Client: The site on this target, a dual specificity protein phosphatase from Prosthecobacter sp., includes a loop phenylalanine amid charged residues and leucines. My binder is a nanobody, numbered sequentially along its chain.

Target sequence: MTFITDTIAIGNCHDAEDLAVQEQAGIRSILCLNGLLSRFTAADCGVEALTSYHFRDGSGNDPRLFERAVSLVGKYSQQHPKLLVHCHAGKSRSVMVVASHLVRQHGWDLPQALEFIRARRPEIMAPQLLLAVWDVNNEGKIA

Starting nanobody: QVQLQESGGGLVQAGGSLRLSCAASGNTLSRGIFGWYRQAPGKEREFVAAILSRGPAAYADSVKGRFTISRDNAKNTVYLQMNSLKPEDTAVYYCASDLDYYWGQGTQVTVSS

Co-folded model of the target and the binder:
């Protein structure tokens, strides 16, 4: 699990279900992007808020669903800090959603947000590969 | 890397019981979400049950009240206790780790009427 900001962490599927890890890190909300937690409640996961979406790893995701996920990063990190955003490995889907939030929050372009994340979590998928396989533009949106 | 091996399948009469086991190696069981899926001939694989490392479990509606998932972290083993078995429970049962990332080879369960 890696904090990208003071209130937003990126993690893998183990971080998302391990109460001890969440309690040590102060996690109060989870945004799940690989469907892992879709059958569990916030209470089951020991958090105040939980949303689970099932994204493809790469292009072809519903633009409205992607927009909702990016908006929830802002909402949960403010209303239920600290937020964990996770997928299976915490290297692609969670990275793109958090990067898109940072684009909108800071007025960055997408490559800049991806490098900011990589500087903190070097195990992410290489930014040039993320830009090639995802259909997210420099405004953090799926067209 | 996680390796999963199912056992405990077999032939059973309707109304009977079976207990499936899934032995995990590699990562510790205490840090993984584990689940059971099943696939009947000519059908897609479907969710049966899942269990968090801390204990909470979720079930498909078709098995609620009849099946119980559990884990023994000391033995790196996940169990599926199947009671009140029906012919429609006939399938290959797969153990899975981290939802659908790691799969076992499956164990056949056949429920005769």
């Amino acid at each position: 699990m890696t904090f990208i900001t003071d209130t937003i962490a990126i993690g893998n599927c183990h971080d998302a279900e391990d109460l001890a890890v969440q309690e040590q890190a102060g996690i109060r909300s989870i945004l799940c992007l690989n469907g892992l937690l879709s059958r569990f409640t916030a209470a089951d996961c020991g958090v105040e808020a939980l949303t689970s979406y099932h994204f493809r790893d790469g292009s072809g995701n519903d633009p409205r669903l992607f927009e909702r996920a990016v908006s929830l990063v802002g909402k949960y990190s403010q209303q239920h800090p600290k937020l964990l955003v996770h997928c299976h490995a915490g290297k692609s889907r969670s990275v793109m959603v958090v990067a898109s939030h940072l684009v909108r929050q800071h007025g960055w372009d997408l490559p800049q947000a991806l490098e900011f994340i990589r500087a903190r979590r070097p195990e992410i998928m290489a930014p040039q590969l993320l830009l090639a396989v995802w259909d997210v533009n420099n405004e953090g949106k799926i067209a | 890397q996680v390796q999963l091996q199912e056992s405990g399948g077999g032939l059973v009469q309707a109304g009977g019981s079976l207990r499936l086991s899934c032995a995990a190696s590699g990562n510790t069981l205490s840090r993984g979400i584990f689940g059971w899926y099943r696939q009947a001939p000519g059908k897609e694989r479907e969710f049966v049950a899942a269990i968090l490392s801390r204990g909470p479990a979720a079930y498909a509606d078709s098995v609620k009240g009849r099946f119980t998932i559990s884990r023994d972290n000391a033995k790196n083993t996940v169990y599926l206790q199947m009671n009140s078995l029906k012919p429609e429970d006939t399938a290959v049962y797969y153990c899975a780790s981290d939802l659908d990332y790691y799969w076992g080879q499956g164990t056949q369960v056949t429920v005769s009427s």

Consultant: The structures and the effect of each mutation are inferred by computation, and nothing is measured. Initially, CDR2 covers that phenylalanine, target Phe40, and nearby Asp44. CDR1 and CDR2 both hydrogen-bond to the target's helical Glu17, while CDR3 touches its Cys13, Leu36 and His88. Each candidate is compared with the parent sequence, meaning the best design so far.

Client: Does A57P, in CDR2, tend to improve or spoil binding?

Consultant: It is predicted to spoil it badly. Ala57 only grazes target Phe40, yet with proline no reliable pose emerges. Proline restricts the backbone, but the contacts don't explain the loss.

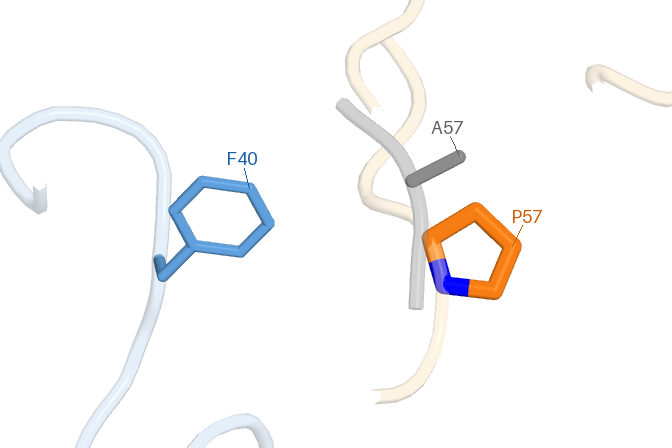
A57P near target Phe40, with the old side chain gray, the new one orange and target residues blue. Each close-up shows one of several predicted models, with close polar atoms joined by dashes; some don't hold up in repeat predictions, and the text doesn't count them.

Client: After I33L and F34M in CDR1, P56A in CDR2 and D98L in CDR3, how well does it bind?

Consultant: Probably better, by the prediction, so this becomes the parent sequence. Ile33 lies against target Glu17 and Leu36, whereas Leu33 meets Leu36 and Phe40, an all-hydrophobic pairing. Leu98 gives up the aspartate's contact with target Cys13 and brushes Leu36, while binder Leu99 gains Cys13 and His14. Position 56 keeps target Asp44, and 34 makes no lasting contact. No single mutation can take the credit.

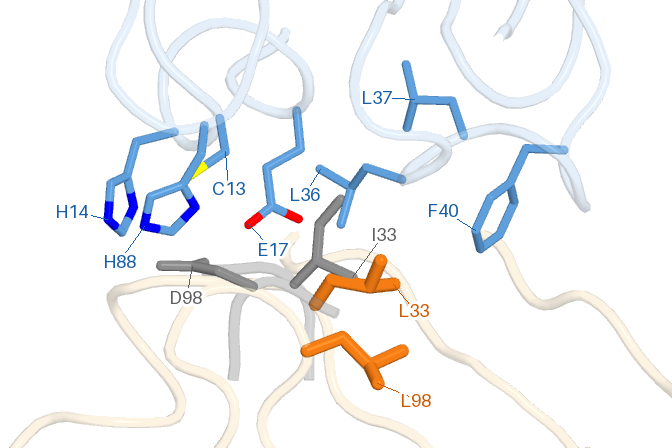
I33L and D98L with target Cys13, His14, Glu17, Leu36 and Phe40.

Client: Is G32R, in CDR1, an improvement over the parent sequence?

Consultant: No, it's a predicted step backward. Gly32 skims target Glu17, and arginine only skims Glu17 and His14. Binder Arg31 gains a salt bridge to target Asp18, but binder Ser53 loses both hydrogen bonds to Glu17, which may outweigh it.

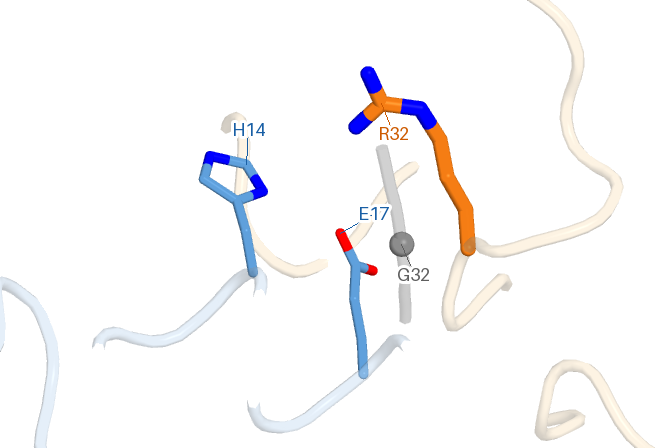
G32R beside target His14 and Glu17.

Client: Is binding impaired by R31N in CDR1 with L98I, L99Y and Y101T in CDR3?

Consultant: Yes, severely, in the model, which finds no dependable pose. In the parent sequence, Leu99 nestles against target Cys13, His14, Glu17 and Leu36, and Tyr101 against His88, while Arg31 and Leu98 touch only lightly. Tyrosine may be too bulky at 99, but any of the mutations could be responsible.

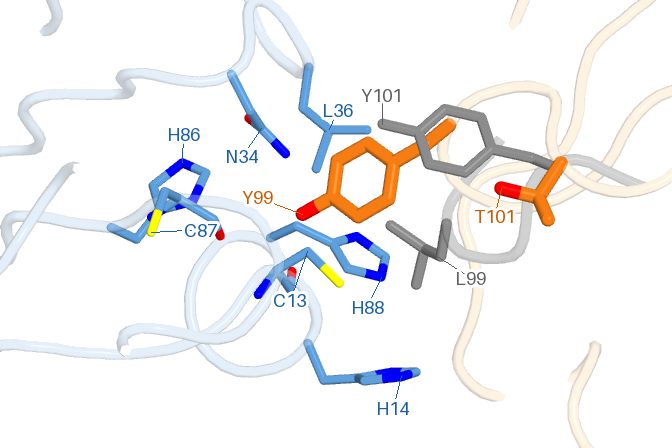
L99Y and Y101T laid onto the earlier pose, near target Cys13, His14, Leu36 and His88.

Client: Does L33A, in CDR1, tend to help or hurt?

Consultant: It is expected to help, and it is carried forward. Leucine's contacts with target Leu36 and Phe40 go, but the Ala33 backbone hydrogen-bonds to Glu17. Binder Leu52 gains target Glu17 and Leu37, and binder Arg54 adds a backbone bond to Glu17, though a few packing contacts lapse elsewhere. A small side chain plausibly lets the main chain approach the glutamate.

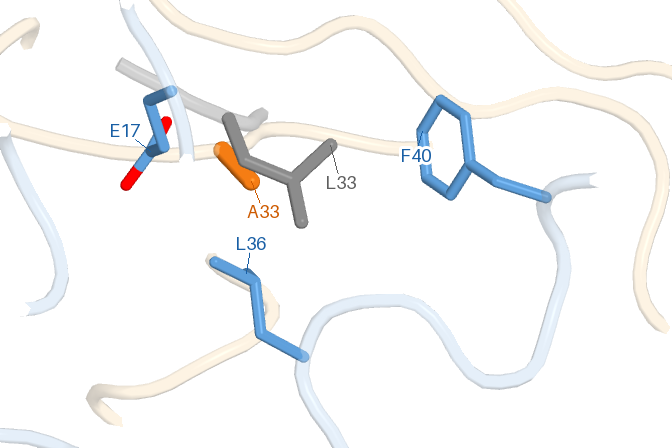
L33A with target Glu17, Leu36 and Phe40.

Client: How well does it bind after A33E, A50L, A58F and L99F, spread over all three CDRs?

Consultant: Probably far less well, as no convincing complex is predicted. Ala50 and Ala58 sit against target Phe40, Leu99 against Leu36, and Ala33 bonds to Glu17. Every replacement is larger, and Glu33 would bring negative charge toward that glutamate. Crowding and repulsion are both plausible, but can't be separated.

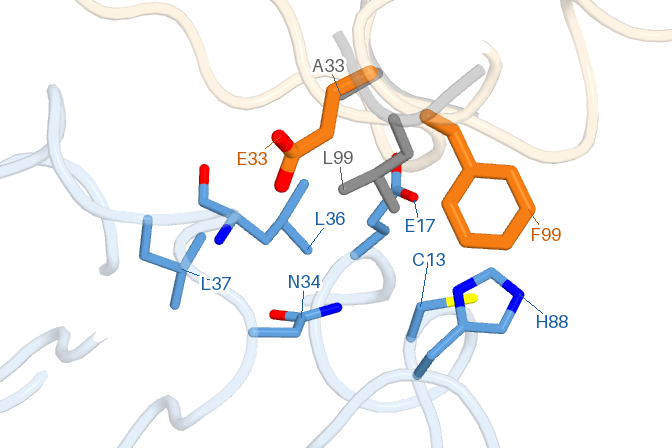
L99F and A33E laid onto the earlier pose, near target Cys13, Glu17, Leu36 and Leu37.

Client: Is the candidate with R31Q in CDR1, A50Y and R54Y in CDR2 and L99R in CDR3 an improvement?

Consultant: No, the prediction puts it behind, with a shifted pose. Tyr50 adds target Arg39 to Phe40, and Arg99 trades Leu36 for Cys13 and a hydrogen bond to His14. However, Tyr54 merely rests on target Glu17 and Leu19, where Arg54 makes backbone hydrogen bonds. Gln31 loses arginine's light touch, and binder Ala56 leaves target Asp44. The new contacts apparently don't repay those losses.

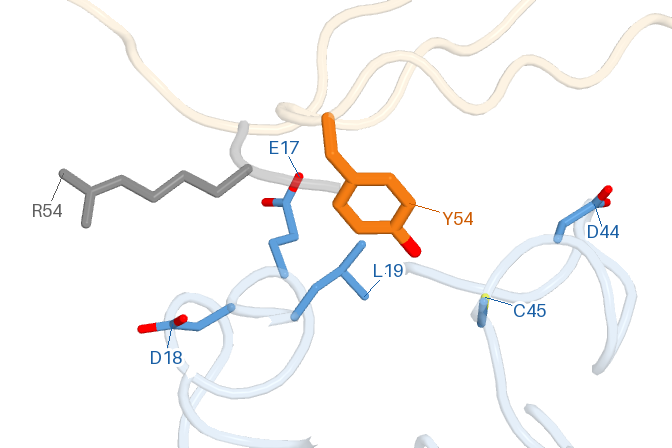
R54Y with target Glu17, Asp18, Leu19 and Asp44.

Client: Is binding impaired by G32R in CDR1 together with L99S in CDR3?

Consultant: Not at all; predicted binding is enhanced, and both mutations stay. The pose shifts, and Arg32 presses against target Glu17, which glycine only grazes. Ser99 keeps leucine's contact with target Leu36, adds Cys13 and hydrogen-bonds to Glu17. Binder Arg31 forms a salt bridge with target Asp18, while binder Leu52 moves from Glu17 and Leu37 to Asp44. Since G32R alone hurts on an earlier parent sequence, arginine may need the room left by smaller residues at 33 and 99.

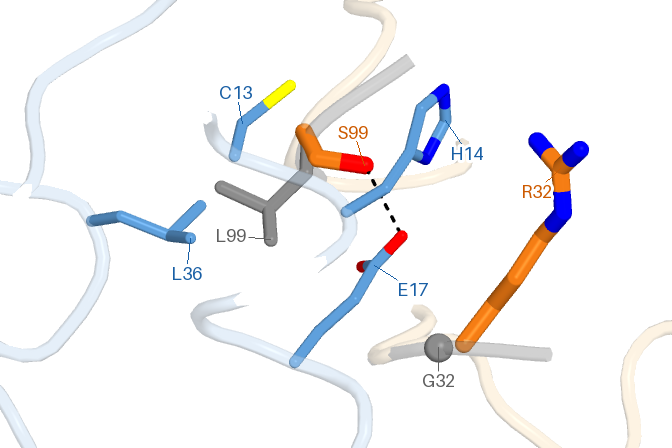
L99S and G32R, with the old binder laid onto the new pose, near target Cys13, His14, Glu17 and Leu36.

Client: Does D100G, in CDR3, tend to improve or spoil things?

Consultant: It is predicted to improve binding, giving the next parent sequence. Asp100 hydrogen-bonds to target His14, whereas glycine has no lasting contact, and binder Ser99 also loses its bond to Glu17. In exchange, binder Leu98 settles on target Leu36, and binder Tyr101 on Cys13 and His14. Glycine's flexibility may let its neighbours fit better, and it removes an acid near an acidic patch.

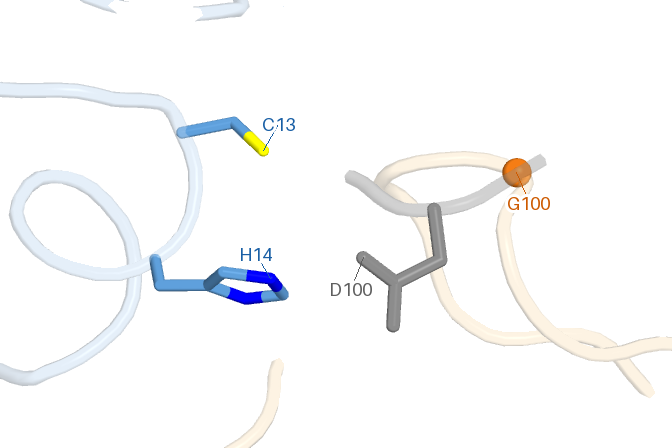
D100G near target Cys13 and His14.

Client: After L52P, S53R and R54N in CDR2, plus Y101S in CDR3, how well does it bind?

Consultant: Probably much less well; the model cannot place it reliably. In the parent sequence, Leu52 covers target Phe40, Asp44 and Cys45, and Ser53 skims Glu17 and Leu19. Arg54 touches target Leu19 and pairs with Glu23, while Tyr101 spans Cys13, His14 and His88. Losing the leucine's broad contact is one suspect, though nothing isolates it.

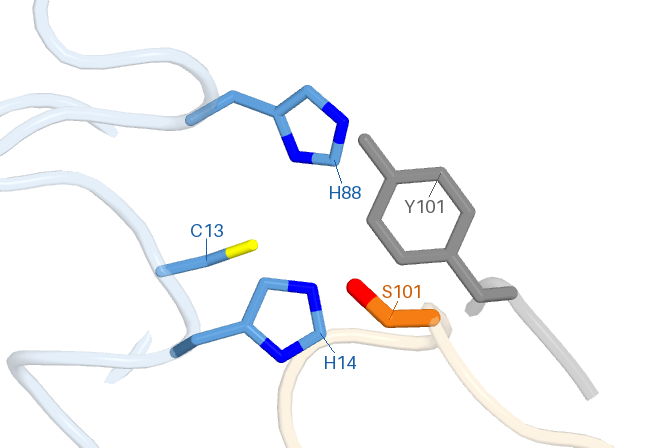
Y101S with target Cys13, His14 and His88.

Client: Is R32G, restoring the CDR1 glycine, an improvement?

Consultant: No, it's a large predicted step backward. Arg32 now has a salt bridge to target Glu17, which glycine scarcely reaches. Binder Ala33 and Ser99 gain contacts with that glutamate, without making up the difference. This lone mutation shows that arginine matters in this setting, presumably through its charge and reach.

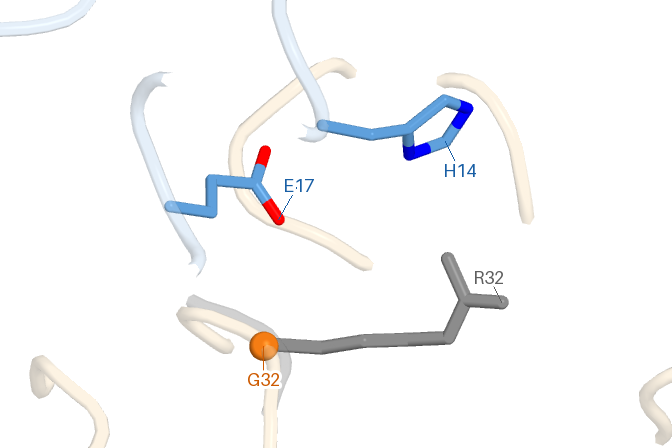
R32G beside target His14 and Glu17.

Client: Is binding impaired by R54Y, A57Y and A58K in CDR2 with L98Y in CDR3?

Consultant: Yes, heavily, according to the prediction, with no trustworthy pose. Arg54's salt bridge to target Glu23 becomes impossible. Large side chains replace Ala57 and Ala58 beside target Phe40, and tyrosine replaces Leu98 on Leu36. Lys58 could also repel target Arg39, which Ala58 touches, but the blame can't be assigned.

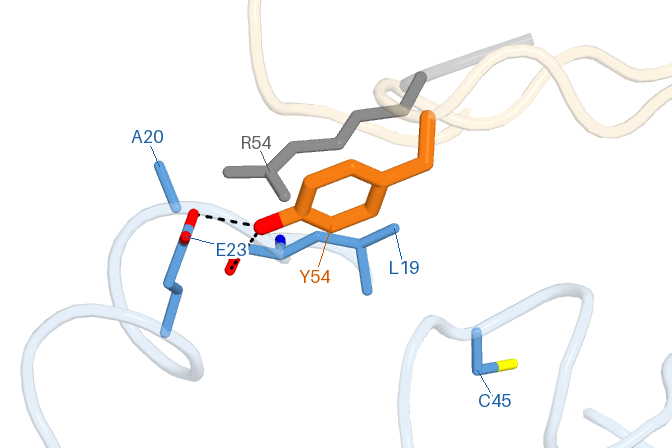
R54Y with target Leu19, Ala20, Glu23 and Cys45.

Client: Do R32S and A33I in CDR1, A56P in CDR2 and L98W in CDR3 tend to help or hurt?

Consultant: They are expected to hurt considerably. Ser32 loses arginine's salt bridge to target Glu17, and Ile33 swaps alanine's backbone bond to it for packing against Glu17 and Phe40. Pro56 keeps target Asp44, and Trp98 keeps Leu36, adding a bond to its backbone. Weaker polar contact with Glu17 is a likely cause, consistent with the single mutations at 32 and 33.

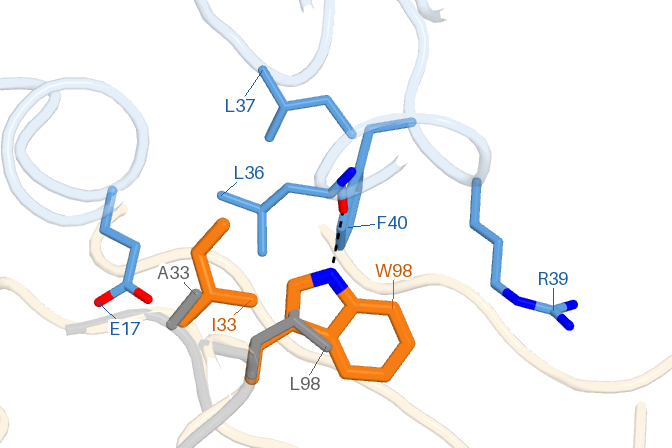
L98W and A33I with target Glu17, Leu36, Arg39 and Phe40.

Client: After A57P on the current parent sequence, how well does it bind?

Consultant: Probably about as well as before, by the prediction, so the parent sequence stands. Alanine and proline both just brush target Phe40. Unlike the starting design, this one tolerates proline, perhaps because 56 is no longer proline too or because the interface is better anchored.

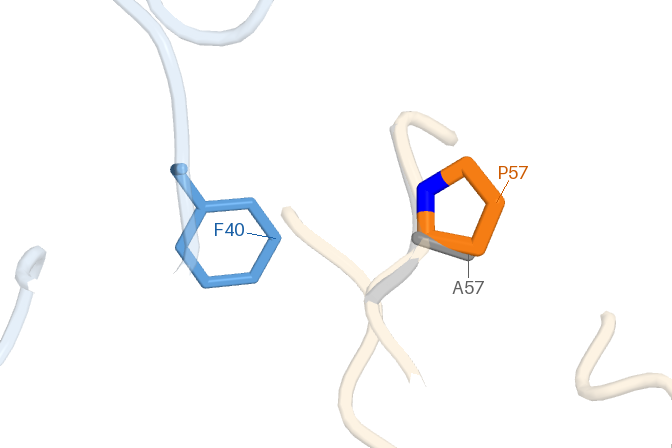
A57P near target Phe40.

Client: Is the candidate with L29I in CDR1, R54N and A57P in CDR2 and Y101D in CDR3 an improvement?

Consultant: Yes, a predicted improvement, and it is kept. Asn54 retains target Leu19 and exchanges the Glu23 salt bridge for a hydrogen bond to the backbone of Asp44. Asp101 gives up tyrosine's packing and its bond to target His88, but hydrogen-bonds to His14. Binder Arg32 moves from target Glu17 toward His14, while binder Ala33 gains packing with Glu17 and Leu52 with Leu19. Position 29 stays out of steady contact, and Pro57 still only brushes Phe40. A57P alone is neutral, but the other mutations can't be disentangled.

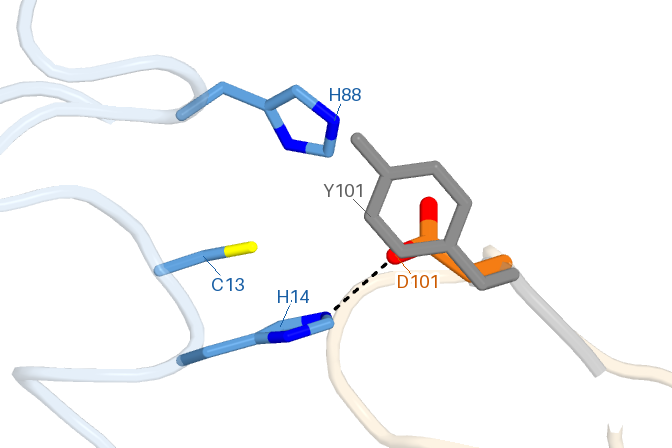
Y101D with target Cys13, His14 and His88.

Client: Which design is best overall?

Consultant: That last candidate, which is predicted to bind far better than the start, with a confidently modelled interface.

Final nanobody: QVQLQESGGGLVQAGGSLRLSCAASGNTISRRAMGWYRQAPGKEREFVAAILSNGAPAYADSVKGRFTISRDNAKNTVYLQMNSLKPEDTAVYYCASLSGDYWGQGTQVTVSS

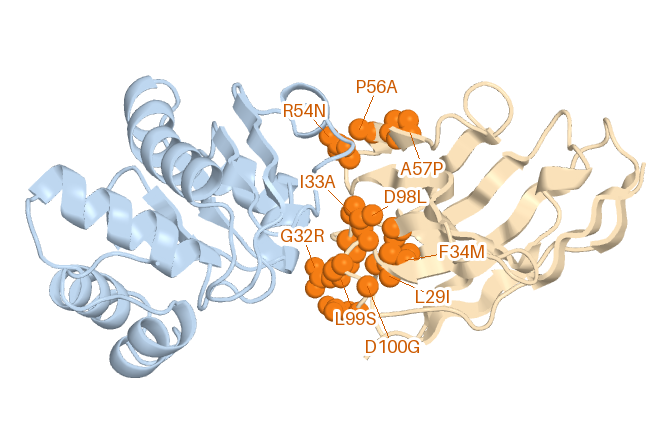
The whole final complex, with the target pale blue, the binder pale orange and side chains that differ from the start as orange spheres.

Client: So what does this target want from a binder?

Consultant: The predictions favor polar partners around target His14, Glu17 and Asp18. Binder Arg31 pairs with Asp18, Arg32 and Asp101 bond to His14, and a small Ala33 offers its backbone to Glu17, whose own backbone bonds to binder Ser53. Arginine at 32 is favored in designs that also have small residues at 33 and 99, and glycine suits 100.

They also favor compact hydrophobic cover for target Phe40, from binder Ala50, Leu52 and Ala58, with framework Phe47 against target Arg39. Binder Leu98 rests on target Leu36, Ser99 on Cys13, and Asn54 and Ala56 meet Asp44.

Avoid removing Arg32 from this arrangement or enlarging 33. Be wary of bulk at 50, 58, 98 and 99, and of replacing Leu52, although those warnings come mostly from combined mutations. Proline at 57 appears tolerable only in the right surroundings.